Student: The target is proteasome subunit alpha from Jonesia denitrificans, with this sequence: MSMPFYISPEQLMADRADYARKGIARGRAVIVATCTEGIVFATENHSQALHKISEIYDRIGFAAVGKYNEFEALRVAGIRYADLRGYSYDRSDVTARALAHAYAQTLGTAFTTESKPMEVEVVVAELGHDASRDEIYHLSYDGSVAQEHGCVVIGGDQDTIDAVFRSSWEPTMSLADTLTAITQALSQPPQKDAEHTMVTPAPTYEAALLDRSRPRRTFRRLTVTDFVPSTQGTRS

The starting design is a 64-residue minibinder: PTNEELDKILADYIEQGKKYMTPNEFEAHKKALEESKNLKTVKQNEEVVDVALLQLLVWQVKAE

Folding the sequences together gives this model.
């Protein structure tokens, strides 16, 4: 039995936005941040095969939250776009700004004209030669784009995570200190009283760095050893 | 891509758009692209081609 009722255009757009936000919020948050060594990307991700963080080009990285098949299509398209532009033009003509603008148009078109919005948020970041020249673009499901300064959190309880992260992060920090701030912000406190068993597996992190020490292919994945606090003074 | 390759990308975008868009949204996209080809600067034309190229690539990836 159906219940026909009128939905105004304004309410329809609000409902589409709510749909997209709920899908995105169910995903684990991703933090993208400048540090001395470059731009670090990190998220809690228990899958070994389904990456949320990827290389696009020499100095450009990608992170996304939401529905995997949808942001995977954007990732692959972005890589192919960058390769075609780099081959046809100078490699330096491939920029995160141009890619972010194109992504924003794709997302905006889907939001306003397709049967449902894409349930994703995307970050495209480009490594500068120093931290002040790093570029971080945040693409929302509705096609809006913002240039973020120094860091951004997408997905999850992002306002809470952002507040925690910014309370301890500065762009002049080392990679190790930045990763510590990230894991603190991404961690959820135990929800239970002292009487309850805290049976929560240790988080598995997917993380990568656009490494400022590299002239090309700056993207490298980070491992568990990169997440160890600086207790020995040196680690490789 | 060369200018000729960029024109091919735009043509492929228009052809594939009929497959992946409603008639109303395709007419709007086609009009926006035609107006952009009349732009007076290369930068504005490159931005239109970037949007068309990425959209075409997204459709291709989804079709695979």
């Amino acid at each position: 039995m159906s219940m026909p009722f009128y939905i105004s255009p304004e309410q329809l757009m609000a409902d589409r936005a709510d749909y997209a936000r709920k899908g995105i919020a169910r995903g684990r948050a991703v933090i993208v941040a400048t540090c001395t060594e470059g731009i670090v990307f990190a998220t809690e991700n228990h899958s070994q095969a389904l990456h949320k963080i990827s290389e696009i080009y020499d100095r450009i990285g990608f992170a996304a939250v939401g529905k995997y098949n949808e942001f995977e299509a954007l990732r692959v398209a972005g890589i192919r776009y960058a390769d075609l532009r780099g081959y046809s033009y100078d490699r330096s003509d491939v920029t995160a700004r141009a890619l972010a603008h194109a992504y924003a148009q794709t997302l905006g078109t889907a939001f306003t004209t397709e049967s449902k919005p894409m349930e994703v948020e995307v970050v495209v970041a480009e490594l500068g030669h120093d931290a002040s020249r790093d570029e971080i673009y945040h693409l929302s499901y509705d096609g809006s784009v913002a240039q973020e300064h120094g860091c951004v959190v997408i997905g999850g309880d992002q306002d809470t995570i952002d507040a925690v992260f910014r309370s301890s992060w500065e762009p002049t920090m080392s990679l190790a200190d930045t990763l510590t701030a990230i894991t603190q912000a991404l961690s959820q406190p135990p929800q239970k009283d002292a009487e309850h068993t805290m049976v929560t597996p240790a988080p598995t992190y997917e993380a990568a760095l656009l490494d400022r020490s590299r002239p090309r292919r700056t993207f490298r994945r980070l491992t568990v050893t990169d997440f160890v606090p600086s207790t020995q003074g040196t680690r490789s | 891509p060369t200018n000729e390759e960029l024109d091919k990308i735009l043509a492929d975008y228009i052809e594939q758009g009929k497959k992946y868009m409603t008639p109303n949204e395709f007419e709007a996209h086609k009009k926006a692209l035609e107006e952009s080809k009349n732009l007076k600067t290369v930068k504005q034309n490159e931005e239109v081609v970037d949007v068309a190229l990425l959209q075409l690539l997204v459709w291709q990836v989804k079709a695979e």

Where do they meet?

Tutor: The structures and outcomes here all come from computational prediction, not measurement. The binder's third helix lies across a mostly helical patch of the target. Binder Leu54 nestles among target Ala77, Leu99, Ala102 and Tyr103, while binder Leu53, Leu57, Val58 and Val61 extend the nonpolar contact. Binder Asp50 forms a hydrogen bond with target Tyr81 and a salt bridge with Arg85, and binder Glu64 pairs with target Arg80.

Student: The first trial is Val61Thr. What does that mutation do?

Tutor: Binder Val61 rests against target Ala73, Val76 and Ala77. With threonine, computed binding is about the same. Thr61 keeps Ala73 and Val76 and hydrogen-bonds to target Arg80, while binder His29 gains a hydrogen bond to target Thr113. The polar gains may offset the lost nonpolar contact. The starting sequence remains the working design.

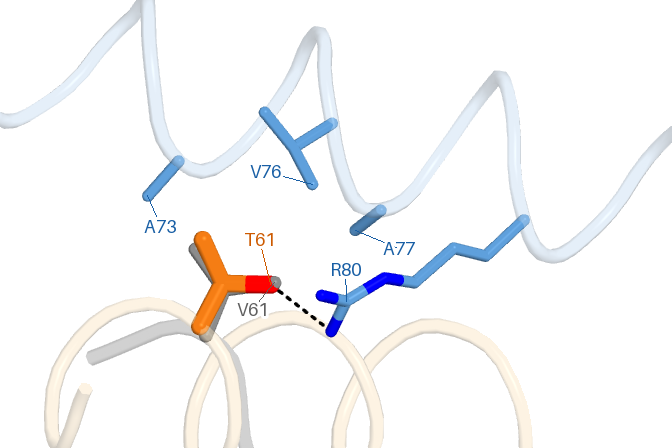
Val61Thr beside target Ala73, Val76, Ala77 and Arg80, with the old side chain gray, the new one orange and target residues blue. Only one of the repeated predictions is pictured each time, with dashes for its possible hydrogen bonds; the description keeps to bonds found in a majority of the models.

Student: What about Glu25Phe?

Tutor: Glu25, in the binder's second helix, sits near target Glu114, another negative charge. The mutant is predicted to bind more weakly. It cannot be placed reliably on the target, so no contacts explain why. Removing a likely repulsion is evidently not enough here.

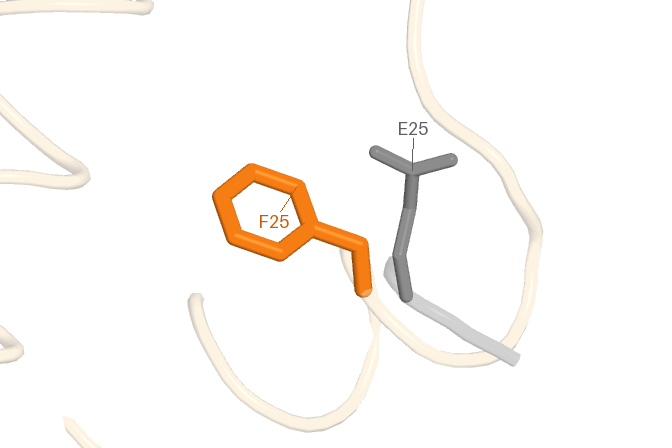
Glu25Phe, with the old binder superimposed on the new pose.

Student: And Pro1Met together with Glu25Phe?

Tutor: Pro1, at the binder's tip, grazes target Ser88 and Tyr89, and binder Glu25 is still near target Glu114. Predicted affinity decreases, and the binding geometry is again uncertain. Methionine at the tip does not rescue the phenylalanine variant.

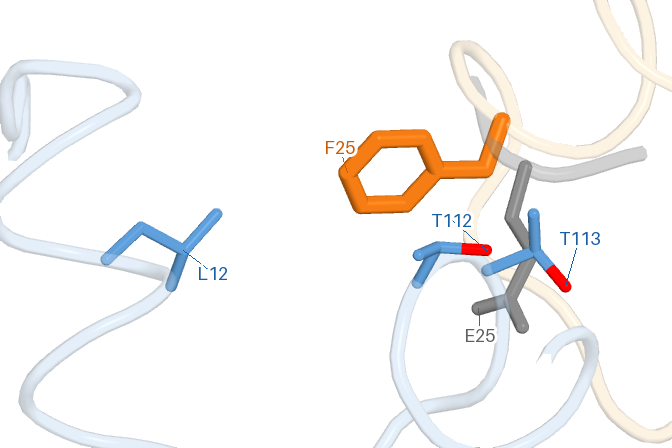
Glu25Phe with target Leu12, Thr112 and Thr113, the old binder overlaid on the new pose.

Student: How do Glu25Tyr and Leu57Glu fare?

Tutor: Binder Glu25 neighbors target Glu114, while Leu57, in the third helix, lies against target Ala77, Arg80, Tyr81 and Leu84. The pair is predicted to impair binding, and no dependable arrangement emerges. Burying a carboxylate in leucine's place is plausibly costly, even near an arginine, but the tyrosine may share the blame.

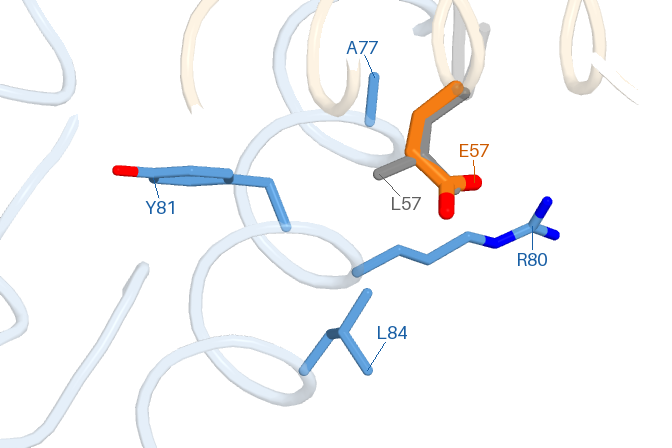
Leu57Glu among target Ala77, Arg80, Tyr81 and Leu84.

Student: What happens with His29Phe and Glu47Pro?

Tutor: His29, in the binder's second helix, touches target Thr109, and Glu47, in the third, brushes target His101. Computed binding goes down. Neither new residue keeps a consistent contact. Binder Leu6, Ala32 and Ser36 now reach target Tyr89, Gln105 and His101 respectively, while binder Lys62 leaves target Ala73. Proline lacks a backbone hydrogen-bond donor and may distort the main binding helix, though its effect is not isolated.

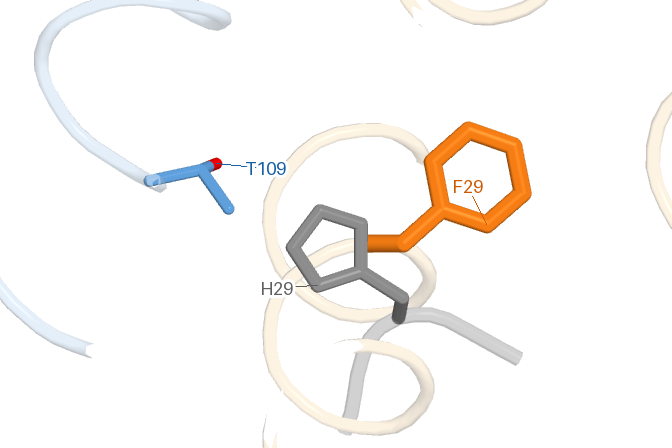
His29Phe beside target Thr109.

Student: And Thr2Ser with Lys62Met?

Tutor: Thr2, in the binder's opening loop, has no regular target partner, while Lys62, late in the third helix, touches target Ala73. This variant is predicted to bind more weakly. Its placement is too uncertain to supply a reason, and either mutation could be responsible.

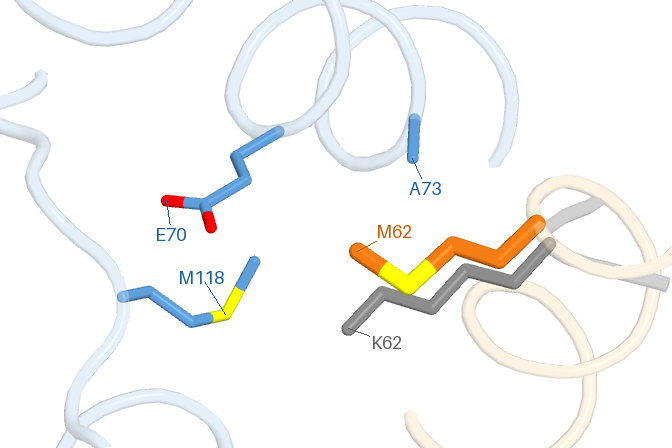
Lys62Met with target Glu70, Ala73 and Met118.

Student: What does Pro1Glu do?

Tutor: Binder Pro1 only skims target Ser88 and Tyr89. Predicted affinity is essentially unchanged. Glu1 finds no lasting partner. Elsewhere, binder Glu47 gains a salt bridge to target Arg97 and binder Asp50 settles against target Arg85, but binder Lys62 loses target Ala73. The tip seems to contribute little, and the working design is still the original.

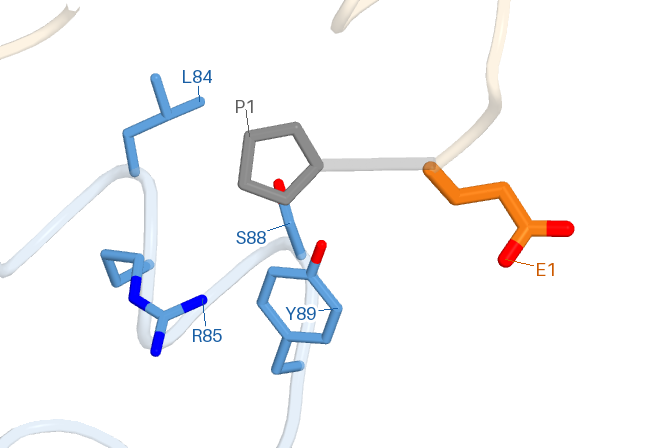
Pro1Glu with target Leu84, Arg85, Ser88 and Tyr89.

Student: What about Ala11Lys with Glu25Phe?

Tutor: Ala11, in the binder's first helix, makes no sustained target contact, and Glu25 faces the like charge of target Glu114. Predicted affinity increases greatly, and this becomes the working design. Phe25 lies against target Thr109, Ala110 and Glu114. Binder Thr22 touches and hydrogen-bonds to that glutamate, and binder Asn24 meets target Thr113. Binder His29 and Lys62 lose their contacts.

Replacing a repelling charge with a ring may let this region settle onto the target. Yet Glu25Phe alone is predicted to impair binding, so the change at position 11 matters in this pairing. Lys11 has no stable target partner, and the contacts do not explain its role.

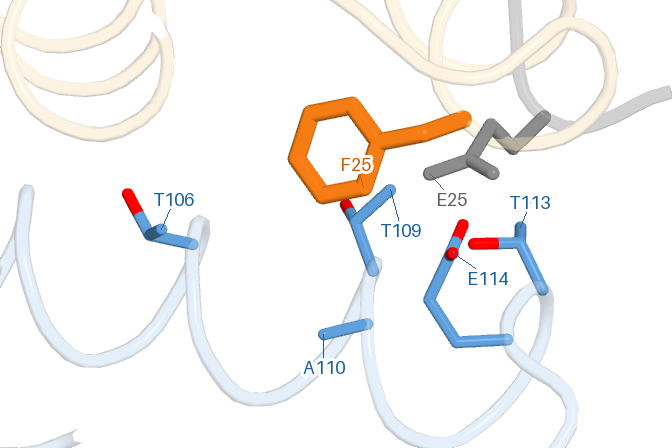
Glu25Phe with target Thr106, Thr109, Ala110, Thr113 and Glu114, the old binder overlaid on the new pose.

Student: How do Pro1Met and Trp59Phe affect that design?

Tutor: Here binder Pro1 has no persistent contact, and Trp59, in the third helix, leans on target Glu114. The variant is predicted to bind more tightly, so both mutations carry forward. Neither new side chain holds on to the target, but binder Asn24 gains a hydrogen bond to the backbone of target Thr113, and binder Lys62 regains target Ala73. A smaller ring might allow closer seating, although the credit cannot be divided between the mutations.

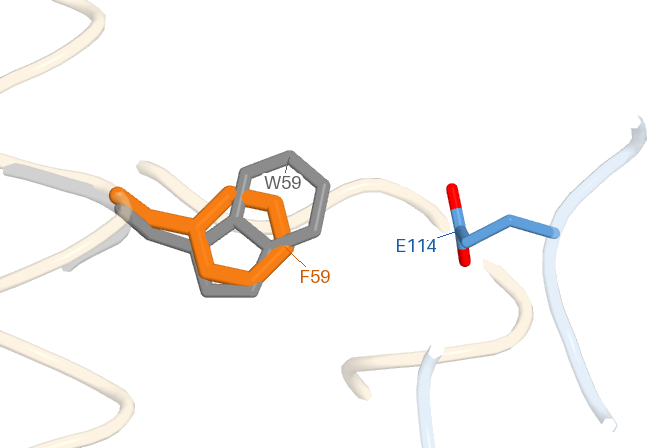
Trp59Phe beside target Glu114.

Student: And Val42Ile?

Tutor: Val42 is in the binder's third helix but does not engage the target. Computed binding stays level. Isoleucine does not engage it either, so the extra carbon probably has nothing to add, and the mutation is left out.

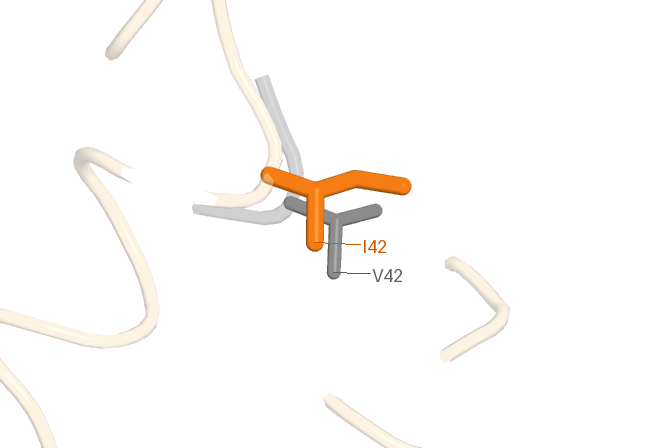
Val42Ile, with no target residue near enough to show.

Student: What does Ala28Gln change?

Tutor: Ala28, in the binder's second helix, lightly touches target Thr109 and Thr113. The mutant is predicted to bind about as tightly. Gln28 rests against Thr109, but binder Asn24 loses its hydrogen bond to the target backbone. The gain and loss may cancel, and alanine stays.

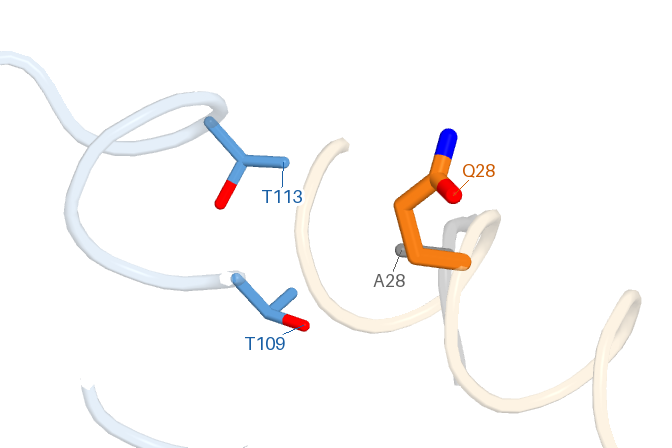
Ala28Gln beside target Thr109 and Thr113.

Student: What about Lys11Glu with Val42Ile?

Tutor: Neither binder residue has a regular target contact. Predicted affinity hardly moves, and neither replacement gains one. Since reversing the charge is tolerated here, a positive charge at position 11 seems unnecessary in this design. The working design keeps Lys11 and Val42.

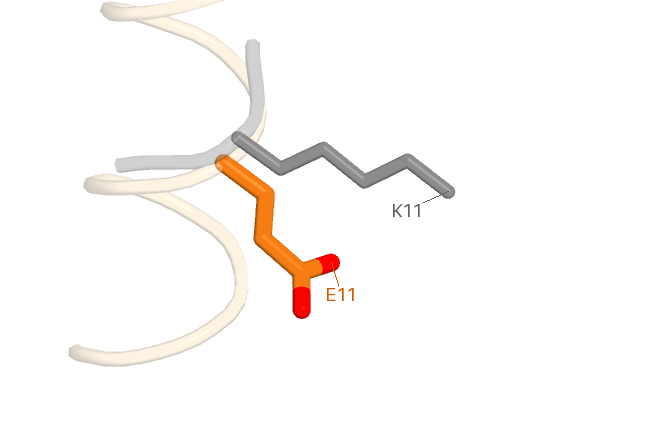
Lys11Glu, with no target residue close enough to draw.

Student: And Ala28Val with Gln60Met?

Tutor: Binder Ala28 grazes target Thr109 and Thr113, while Gln60, in the third helix, lacks a consistent partner. Computed binding is much the same, so neither mutation is kept. Val28 meets Thr109, and Met60 stays unengaged. Binder Asn24 loses its bond to the target backbone, and binder Lys62 loses target Ala73. As with glutamine, a larger residue at position 28 appears to trade one contact for another.

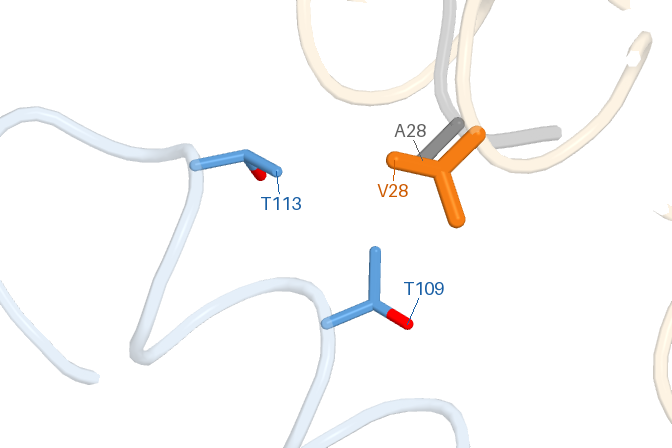
Ala28Val beside target Thr109 and Thr113.

Student: How does His29Tyr fare?

Tutor: In the working design, binder His29 no longer has a stable target contact. Tyrosine is predicted to improve binding slightly and is carried forward. It has no stable contact either, so the interface does not explain the gain. An effect on the binder's own second helix is possible.

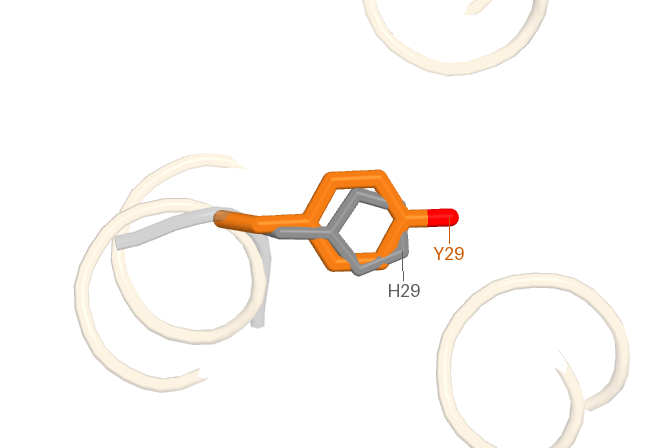
His29Tyr, with no target residue near enough to show.

Student: What happens with Asp12Glu and Gln44Glu?

Tutor: These positions, in the binder's first and third helices, have no lasting hold on the target. Predicted affinity is about the same. The new glutamates also lack partners, although binder Glu47 now touches and hydrogen-bonds to target His101. That contact apparently brings little net benefit, and the working design stands.

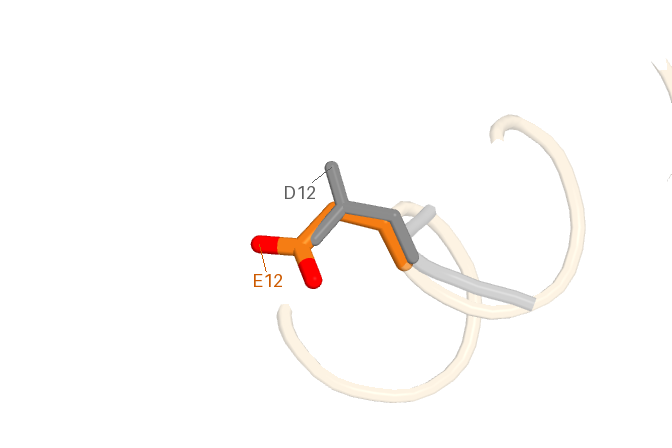
Asp12Glu, with no target residue close enough to draw.

Student: And Leu10Gln with Leu39Phe?

Tutor: Leu10 is in the binder's first helix and Leu39 in a loop, and neither consistently touches the target. Computed binding goes down sharply, and the binder has no trustworthy placement. These leucines may support its fold, which a polar glutamine or a bulkier ring could disturb, but the trial does not separate the two.

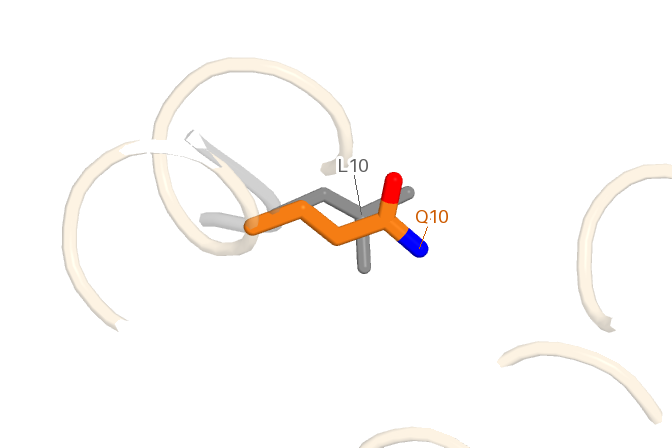
Leu10Gln, with the old binder superimposed on the new pose.

Student: Which design comes out best overall?

Tutor: The one carrying Pro1Met, Ala11Lys, Glu25Phe, His29Tyr and Trp59Phe. It is predicted to bind far more tightly than the start, with a confidently modelled interface. Its sequence is: MTNEELDKILKDYIEQGKKYMTPNFFEAYKKALEESKNLKTVKQNEEVVDVALLQLLVFQVKAE

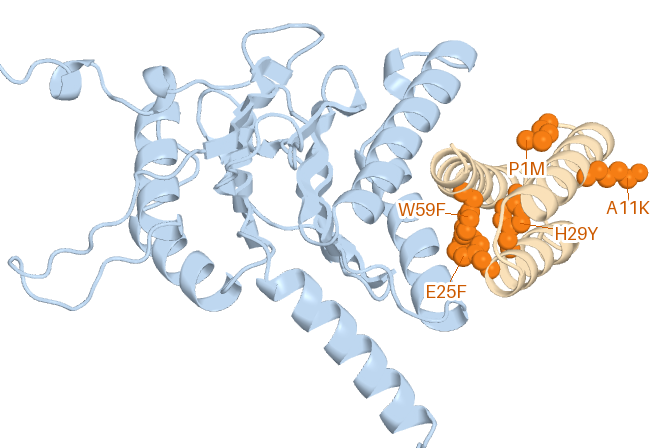
The whole final complex, with the target pale blue, the binder pale orange and side chains that differ from the start as orange spheres.

Student: What does this target want from a binder?

Tutor: The predictions favor a helix with an aliphatic face. Binder Val51, Leu53, Leu54, Leu57, Val58 and Val61 cover the target surface around Ala77, Tyr81 and Ala102, and threonine is tolerated at 61. Acidic binder residues at 50 and 64 complement target Arg85 and Arg80. Most of these positions are never varied, so their importance is inferred from contacts.

At the neighboring patch, the predictions favor binder Phe25 against target Thr109 and Ala110, with polar binder Thr22 and Asn24 hydrogen-bonding to target Glu114 and the Thr113 backbone. That arrangement appears only with lysine or glutamate replacing binder Ala11. They also favor binder Phe59 together with Met1 and, slightly, Tyr29, while extra bulk at 28 brings no net gain.

They suggest avoiding a charge at binder position 57, proline within the binding helix, and changes to Leu10 and Leu39 or to Thr2 and Lys62, though each of these warnings rests on a paired mutation.